Designing a minibinder for a Pseudomonas AraC family ligand binding domain

How can a small protein cover greasy side chains while accommodating the charged ones beside them? That is the problem posed by this site on an AraC family ligand binding domain-containing protein from Pseudomonas, where leucines and alanines lie among arginines and glutamates.

Target sequence: MTDSQSNSAANIIDSDERDGGVSRHEESLKLRIFFDSADWAVEHPTHGHSIEYCEPQMIAPHHHQEGTLIYADMGAVVIATEDQRWAIAPGRALWICPGIRHWTRTLHHVRIRSVLIDRALDDFLPSTCRYISVSPLLSEPIKATSVNSKSGQVNARDRALAALLIHEINIAR

Starting binder, a helical protein of 67 residues: MSAEKLASYAPVAKALYELLSEHFGGDPEETRPLFSPVFRFVLRIDGEEATDEEMEAVIAAVERALQ

Here is the predicted structure of the unmutated complex.
């Protein structure tokens, strides 16, 4: 497994610039992925769920080991923990730390998008539950992750989306 | 980081740049400043770090590949 990967990669990076121009396609091939070599230590950094409720709902208390970003891109939602309550609506999400028990009440027609983030990434995420302002640069990865939760091997686009999502969580207000 | 290890990130670097470039309408002046910290984060997830020179090389290579 490891042997087939390293030699090809070195050729692309070792040279500053190749003499004579090459086509964009040929350069892409030389920058190419080496077949799935476990370049990413976390196989499934994120997974998501999207659900729409047409009627008010009370979602029973639960908890899970993953930290969770909860966003309503339509409608309003109240989320409660033992100590606090938050209201979210378009433009504002809630980060819930790993293991924090919470419950949810929807008020009207809502669309909830949730992204769960693997525990291996905990050190890169907020240590307290807090609001997260949602710009288009954050809402697009939330949607992409929550609408089409993937099984099997994570591809390069999935890794890029996850990295962008987590980065935006950290810098958001 | 070794040149071989850095090259193994080329697919993620390309995918990330494409996502950001699409968001910014193809403007590299908007894309590059966000690409760098996010790609460094990709590396940090694996316990890797890149120098500024390595980052510039990655950006140049990705931009050439996408032309």
């Amino acid at each position: 497994m490891t042997d087939s990967q390293s030699n090809s990669a070195a050729n692309i990076i070792d040279s500053d610039e190749r003499d004579g121009g090459v086509s964009r396609h040929e350069e892409s091939l030389k920058l190419r992925i080496f077949f799935d070599s476990a370049d990413w230590a976390v196989e499934h950094p994120t997974h998501g769920h999207s659900i729409e409720y047409c009627e008010p709902q009370m979602i029973a208390p639960h908890h899970h080991q993953e930290g969770t970003l909860i966003y309503a891109d339509m409608g309003a939602v109240v989320i409660a923990t033992e100590d606090q309550r938050w209201a979210i609506a378009p433009g504002r999400a809630l980060w819930i730390c790993p293991g924090i028990r919470h419950w949810t009440r929807t008020l009207h027609h809502v669309r909830i998008r949730s992204v769960l983030i693997d525990r291996a990434l905990d050190d890169f995420l907020p240590s307290t539950c807090r609001y997260i302002s949602v710009s288009p640069l954050l809402s697009e990865p939330i949607k992409a992750t929550s609408v089409n939760s993937k099984s099997g091997q994570v591809n390069a686009r999935d890794r890029a989306l996850a990295a962008l999502l987590i980065h935006e969580i950290n810098i958001a207000r | 980081m070794s040149a071989e290890k850095l090259a193994s990130y080329a697919p993620v670097a390309k995918a990330l740049y494409e996502l950001l470039s699409e968001h910014f309408g193809g403007d590299p002046e908007e894309t590059r400043p966000l690409f760098s910290p996010v790609f460094r984060f990709v590396l940090r997830i694996d316990g890797e770090e890149a120098t500024d020179e390595e980052m510039e090389a990655v950006i140049a290579a990705v931009e050439r590949a996408l032309q």

The structures and binding effects described here, however plausible, are computed predictions rather than measurements. Each mutant is made from, and compared with, the best design so far, called the template.

1. Binder His23, in helix 1, touches target Pro136 and Leu137 and hydrogen-bonds to Glu140, while binder Val42, in helix 2, grazes target Arg159 and Ala163. Would you expect H23A with V42L to help engagement? Yes, it should help, and this mutant becomes the template. Ala23 makes no lasting contact, but the binder shifts, settling Leu42 against target Ala163 and binder Phe24 against target Leu137. Leucine's longer reach may contribute, though neither mutation is tested alone.

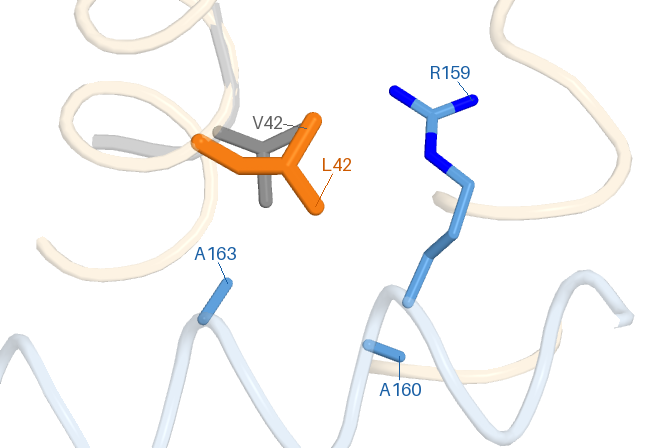
V42L near target Arg159, Ala160 and Ala163, with the old side chain gray, the new one orange and target residues blue. In every panel, a dashed line is a polar contact in that particular model; the discussion ignores those that don't recur across predictions.

2. In helix 2, binder Leu34 rests on target Leu137, and binder Val38 on target Leu164 and His167. Would you keep the mutant with L34I and V38M or drop it? Drop it; predicted binding suffers badly. No reliable bound arrangement emerges. Both replacements are hydrophobic, which suggests that shape matters here as well as greasiness.

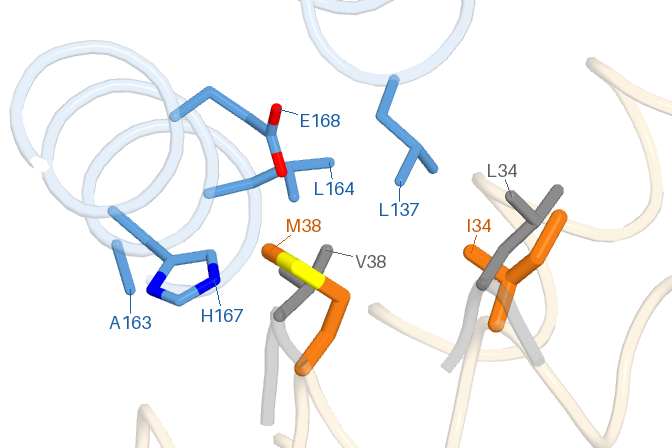
L34I and V38M near target Leu137, Leu164 and His167.

3. Binder Glu48 sits in a loop, without lasting target contact. Suppose E48G were introduced: what would happen to binding? It would probably weaken greatly. The binder no longer docks convincingly. Contacts do not explain this, but glycine may make the loop too flexible.

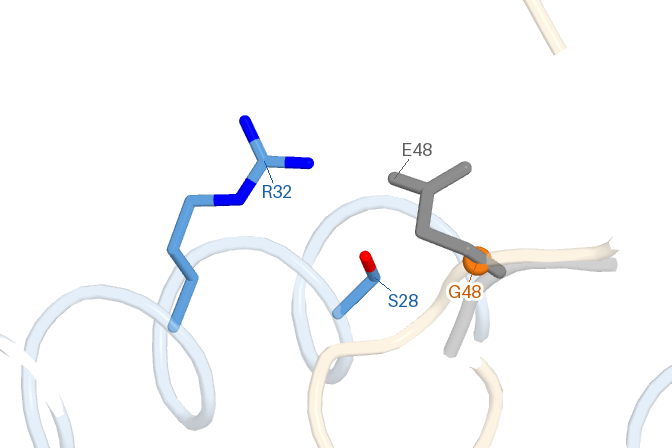
E48G with target Ser28 and Arg32.

4. Binder Glu22, in helix 1, forms a salt bridge with target Arg157, and binder Ile45, in helix 2, touches target Phe35 and Phe124. Would you expect E22K with I45V to help? No, it should hinder engagement. The binder shifts, Lys22 finds no partner, and Val45 keeps only target Phe124. Either the reversed charge or the shorter hydrophobic side chain could be responsible.

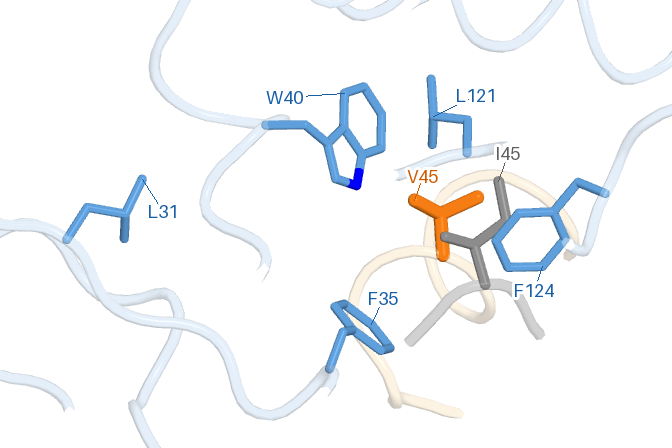
I45V near target Phe35, Leu121 and Phe124.

5. Binder Leu34 touches target Leu137, and binder Asp46, in helix 2, pairs with target Arg159. Is the mutant with L34V and D46F one to keep or drop? Drop it; modelled binding suffers. Val34 still reaches Leu137, and Phe46 lies against target Arg32, Phe35 and Asp36. These new contacts may not repay the lost salt bridge, or the smaller valine may fit less well.

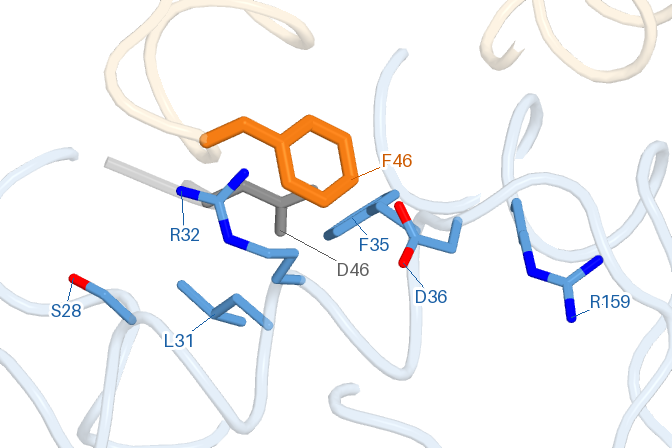
D46F near target Arg32, Phe35, Asp36 and Arg159.

6. Binder Phe41, in helix 2, nestles among target Phe124, Ile166 and His167. If F41W were introduced, what would happen to binding? It would probably weaken sharply. The complex has no dependable predicted structure. Tryptophan's double ring is likely too bulky for this space.

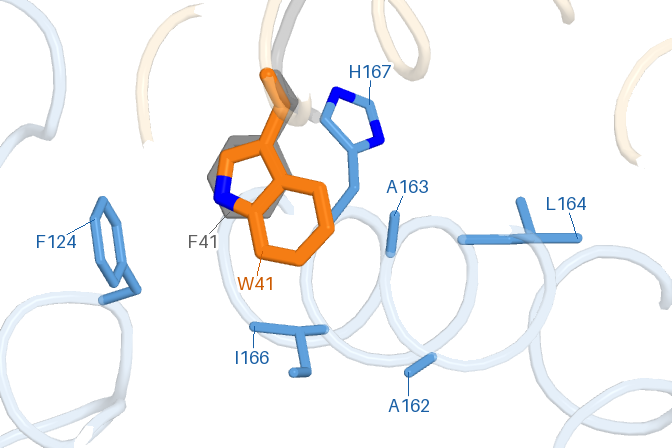
F41W near target Phe124, Ile166 and His167.

7. Binder Phe24, in helix 1, covers target Leu137, while binder Val38 meets target Leu164 and His167. Would you expect F24Q with V38I to help? No, it should hinder engagement. Ile38 keeps both partners as the binder shifts, but Gln24 only brushes Leu137. A polar amide is probably poorer cover for leucine, though the larger isoleucine may also cost something.

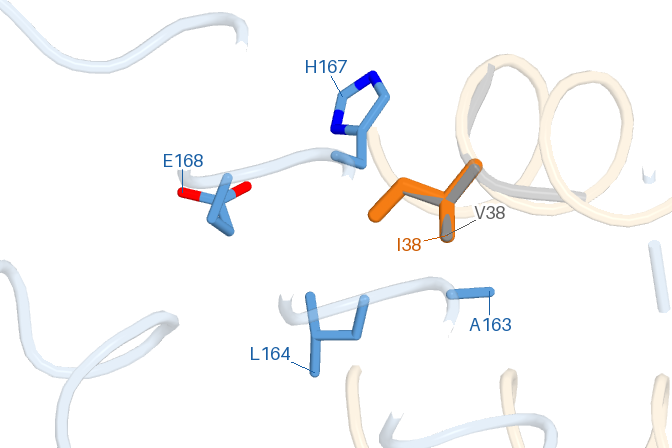
V38I near target Ala163, Leu164 and His167.

8. Glu48, in the binder's loop, has no regular target partner. Would you keep the E48L mutant or drop it? Keep it; predicted binding improves greatly, making this the template. Leu48 also stays clear of the target, yet the binder repositions. Its Ala7 gains target Ser28 and Arg32, and its Tyr9 gains target Ala38, while its Asp46 loses the salt bridge to target Arg159. Glycine removed the same charge, so the benefit may come from how leucine shapes the loop.

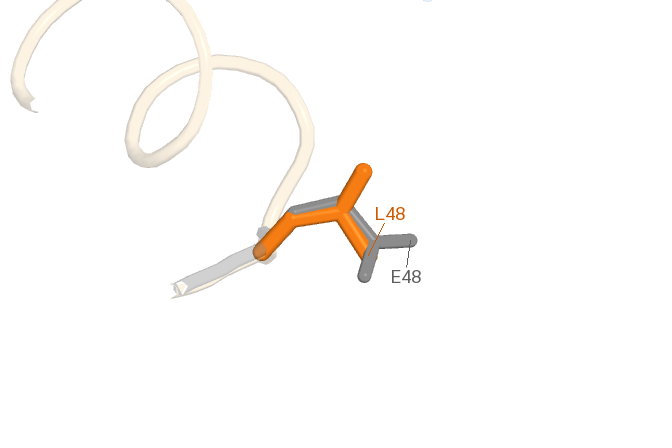
E48L, with no target residue close enough to be drawn.

9. In helix 2, binder Leu42 sits against target Ala163, and binder Arg44 skims target Phe124. Suppose L42F and R44A were introduced: how would binding respond? It would probably weaken severely. No trustworthy docking is found. A spot that accepts valine and leucine may lack room for a ring, but losing the arginine could also matter.

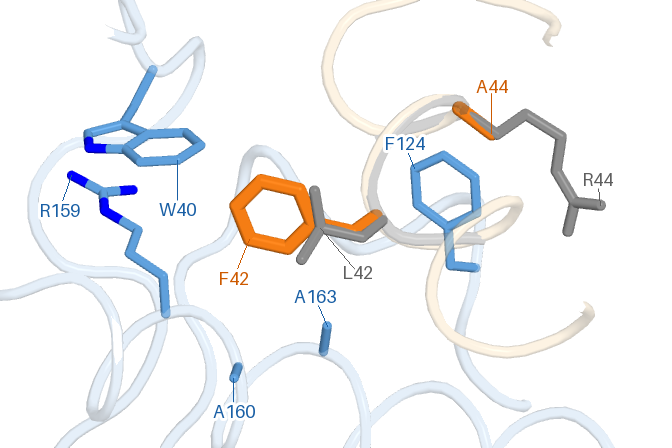
L42F and R44A near target Phe124, Arg159 and Ala163.

10. Binder Leu6, early in helix 1, touches target His25. Would you expect L6A to help? No, it should hinder engagement greatly. Ala6 makes no lasting contact, and the binder moves, losing the contacts its Ala7 and Tyr9 had gained. A methyl group may be too short to steady this end of the helix.

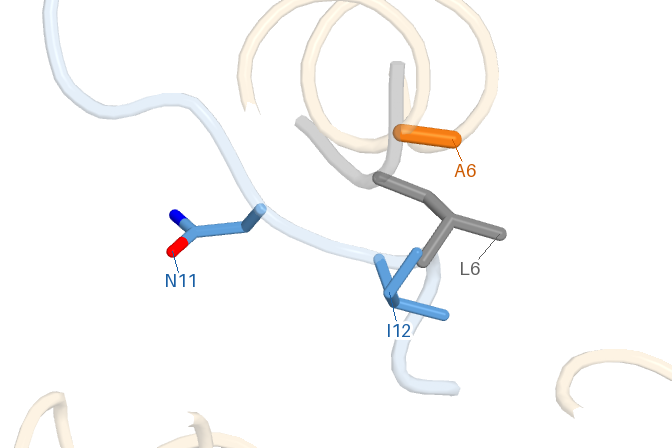
L6A with target Asn11 and Ile12.

11. Binder Lys14, in helix 1, leans on target Ile33. Would you keep the K14I mutant or drop it? Drop it; computed binding suffers heavily. Ile14 misses Ile33, the binder shifts, and its Ala7 and Tyr9 again lose their contacts. Lysine's long, flexible chain may reach where a short, branched one cannot.

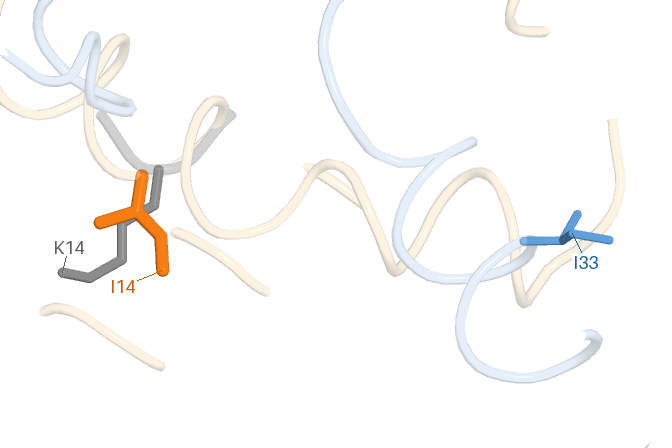
K14I with target Ile33.

12. Binder Leu20, in helix 1, meets target Leu164, and binder Ala57, in helix 3, meets target His25. What would L20H with A57K do to binding? It would probably weaken greatly. The binder's placement becomes uncertain. Histidine may disrupt a leucine-to-leucine contact, or lysine may crowd a space suited to alanine.

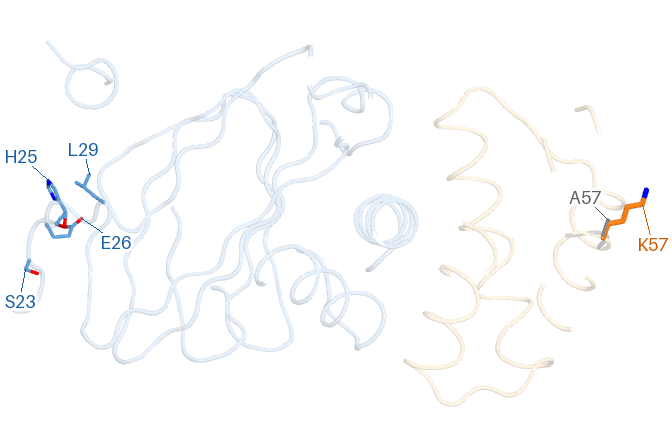
A57K near target His25, Glu26 and Leu29.

13. Binder Leu34 touches target Leu137, and binder Phe41 now contacts target Phe124, Ile166, His167 and Asn170. Would you expect L34K with F41L to help? Yes, it should help, and this mutant becomes the template. Lys34 retains Leu137 and adds a salt bridge to target Glu168, while Leu41 keeps all its partners but Asn170. Binder Pro37 also gains target His167. Lysine's hydrocarbon stem and charged tip seem suited to this mixed patch, though the two mutations cannot be credited separately.

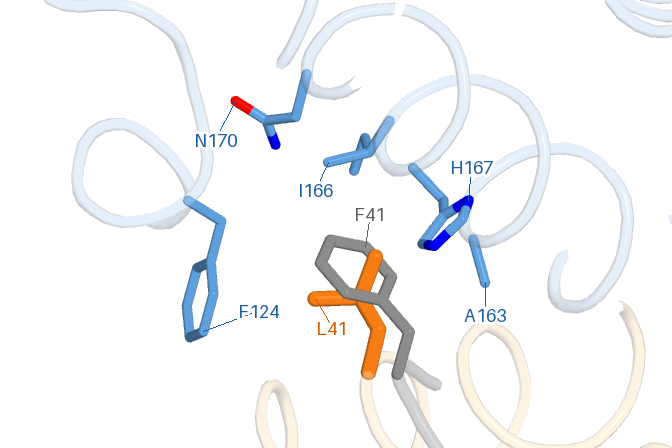
F41L near target Phe124, Ile166, His167 and Asn170.

14. Binder Ala65, near the end of helix 3, lightly touches target Ile33. Would you keep the A65P mutant or drop it? Either way; predicted binding hardly shifts, and the template stays. Pro65 makes no lasting contact, and binder Pro11 slips off target Ile33. Proline usually disrupts helices, but this close to the chain's end there is probably little to disturb.

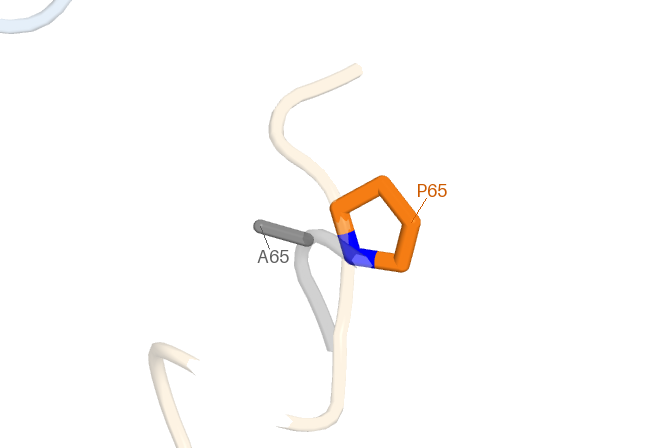
A65P, with no target residue close enough to be drawn.

15. Binder Phe24 covers target Leu137, and binder Leu41 lies among target Phe124, Ile166 and His167. Suppose F24W and L41W were introduced: what would happen to binding? It would probably weaken sharply. No credible bound arrangement appears. Tryptophan at binder position 41 was already damaging alone, so crowding there could suffice, leaving the effect of F24W unknown.

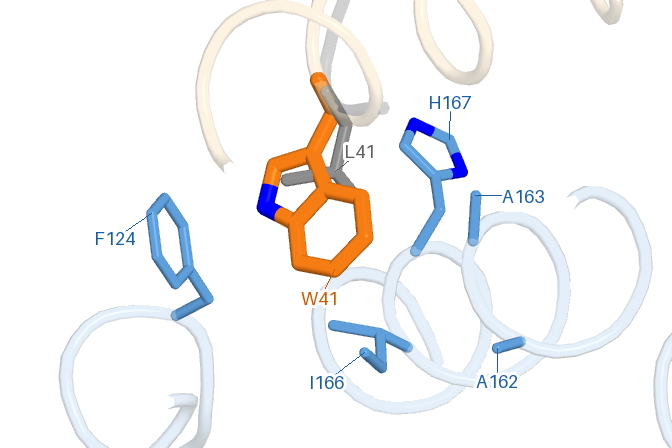
L41W near target Phe124, Ile166 and His167.

16. Binder Leu6 now only grazes target Leu29, while binder Leu41 meets target Phe124, Ile166 and His167. Would you expect L6N with L41I to help? No, predicted engagement seems unaffected, and the template stays. The binder shifts, bringing Asn6 to target Ser37, while Ile41 loses Phe124. Binder Ala7 gains target Trp40 and binder Arg44 gains target Phe124, so gains and losses may cancel. Unlike alanine, asparagine may be long enough to find another partner.

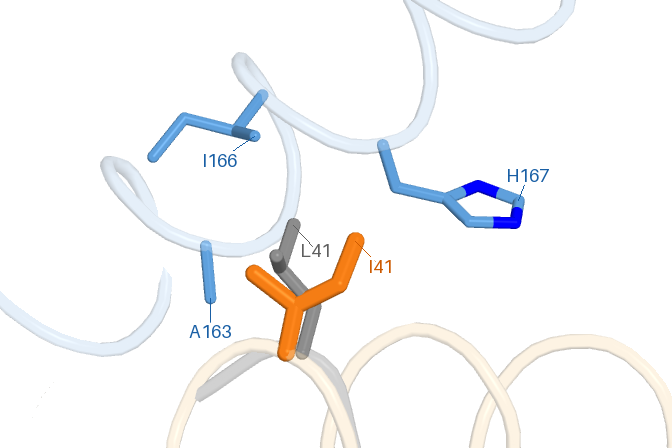
L41I near target Ala163, Ile166 and His167.

The best design overall is mutant 13, which carries H23A, L34K, F41L, V42L and E48L. It is predicted to bind far better than the starting design, with a confidently modelled interface.

Final sequence: MSAEKLASYAPVAKALYELLSEAFGGDPEETRPKFSPVFRLLLRIDGLEATDEEMEAVIAAVERALQ

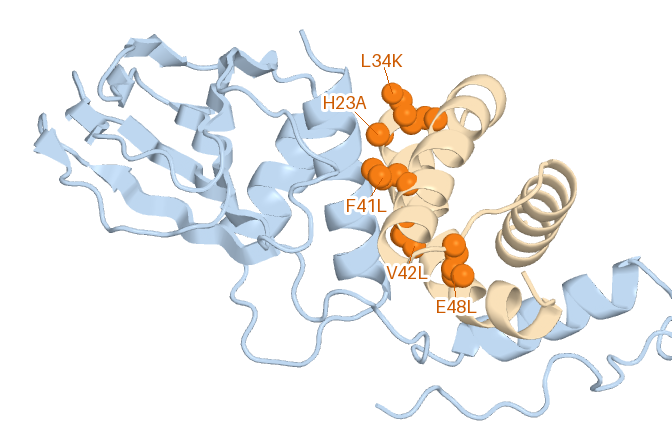
The whole final complex, with the target pale blue, the binder pale orange and side chains that differ from the start as orange spheres.

What does this target want from a binder? The predictions favor two helices presenting mostly hydrophobic side chains. In helix 1, binder Val12, Ala15, Leu16, Leu19 and Leu20 cover the target's helical face from Ala156 to Leu164, and binder Phe24 covers target Leu137. Binder Ala7 and Tyr9 extend the interface toward target Arg32 and Trp40, and the long Lys14 is worth keeping.

In helix 2, the predictions favor modest aliphatic side chains: binder Val38, Leu41, Leu42 and Ile45 against target Phe124, Ala163, Leu164, Ile166 and His167. Lysine at binder position 34 serves both target Leu137 and Glu168, and leucine is favored at loop position 48 despite making no direct contact.

The clearest mutations to avoid, each predicted to be costly alone, place tryptophan at binder position 41, glycine at 48, alanine at 6 or isoleucine at 14. Polar residues at binder positions 20 and 24 and larger ones at 38 and 42 also look unfavorable, though that evidence comes only from paired mutations.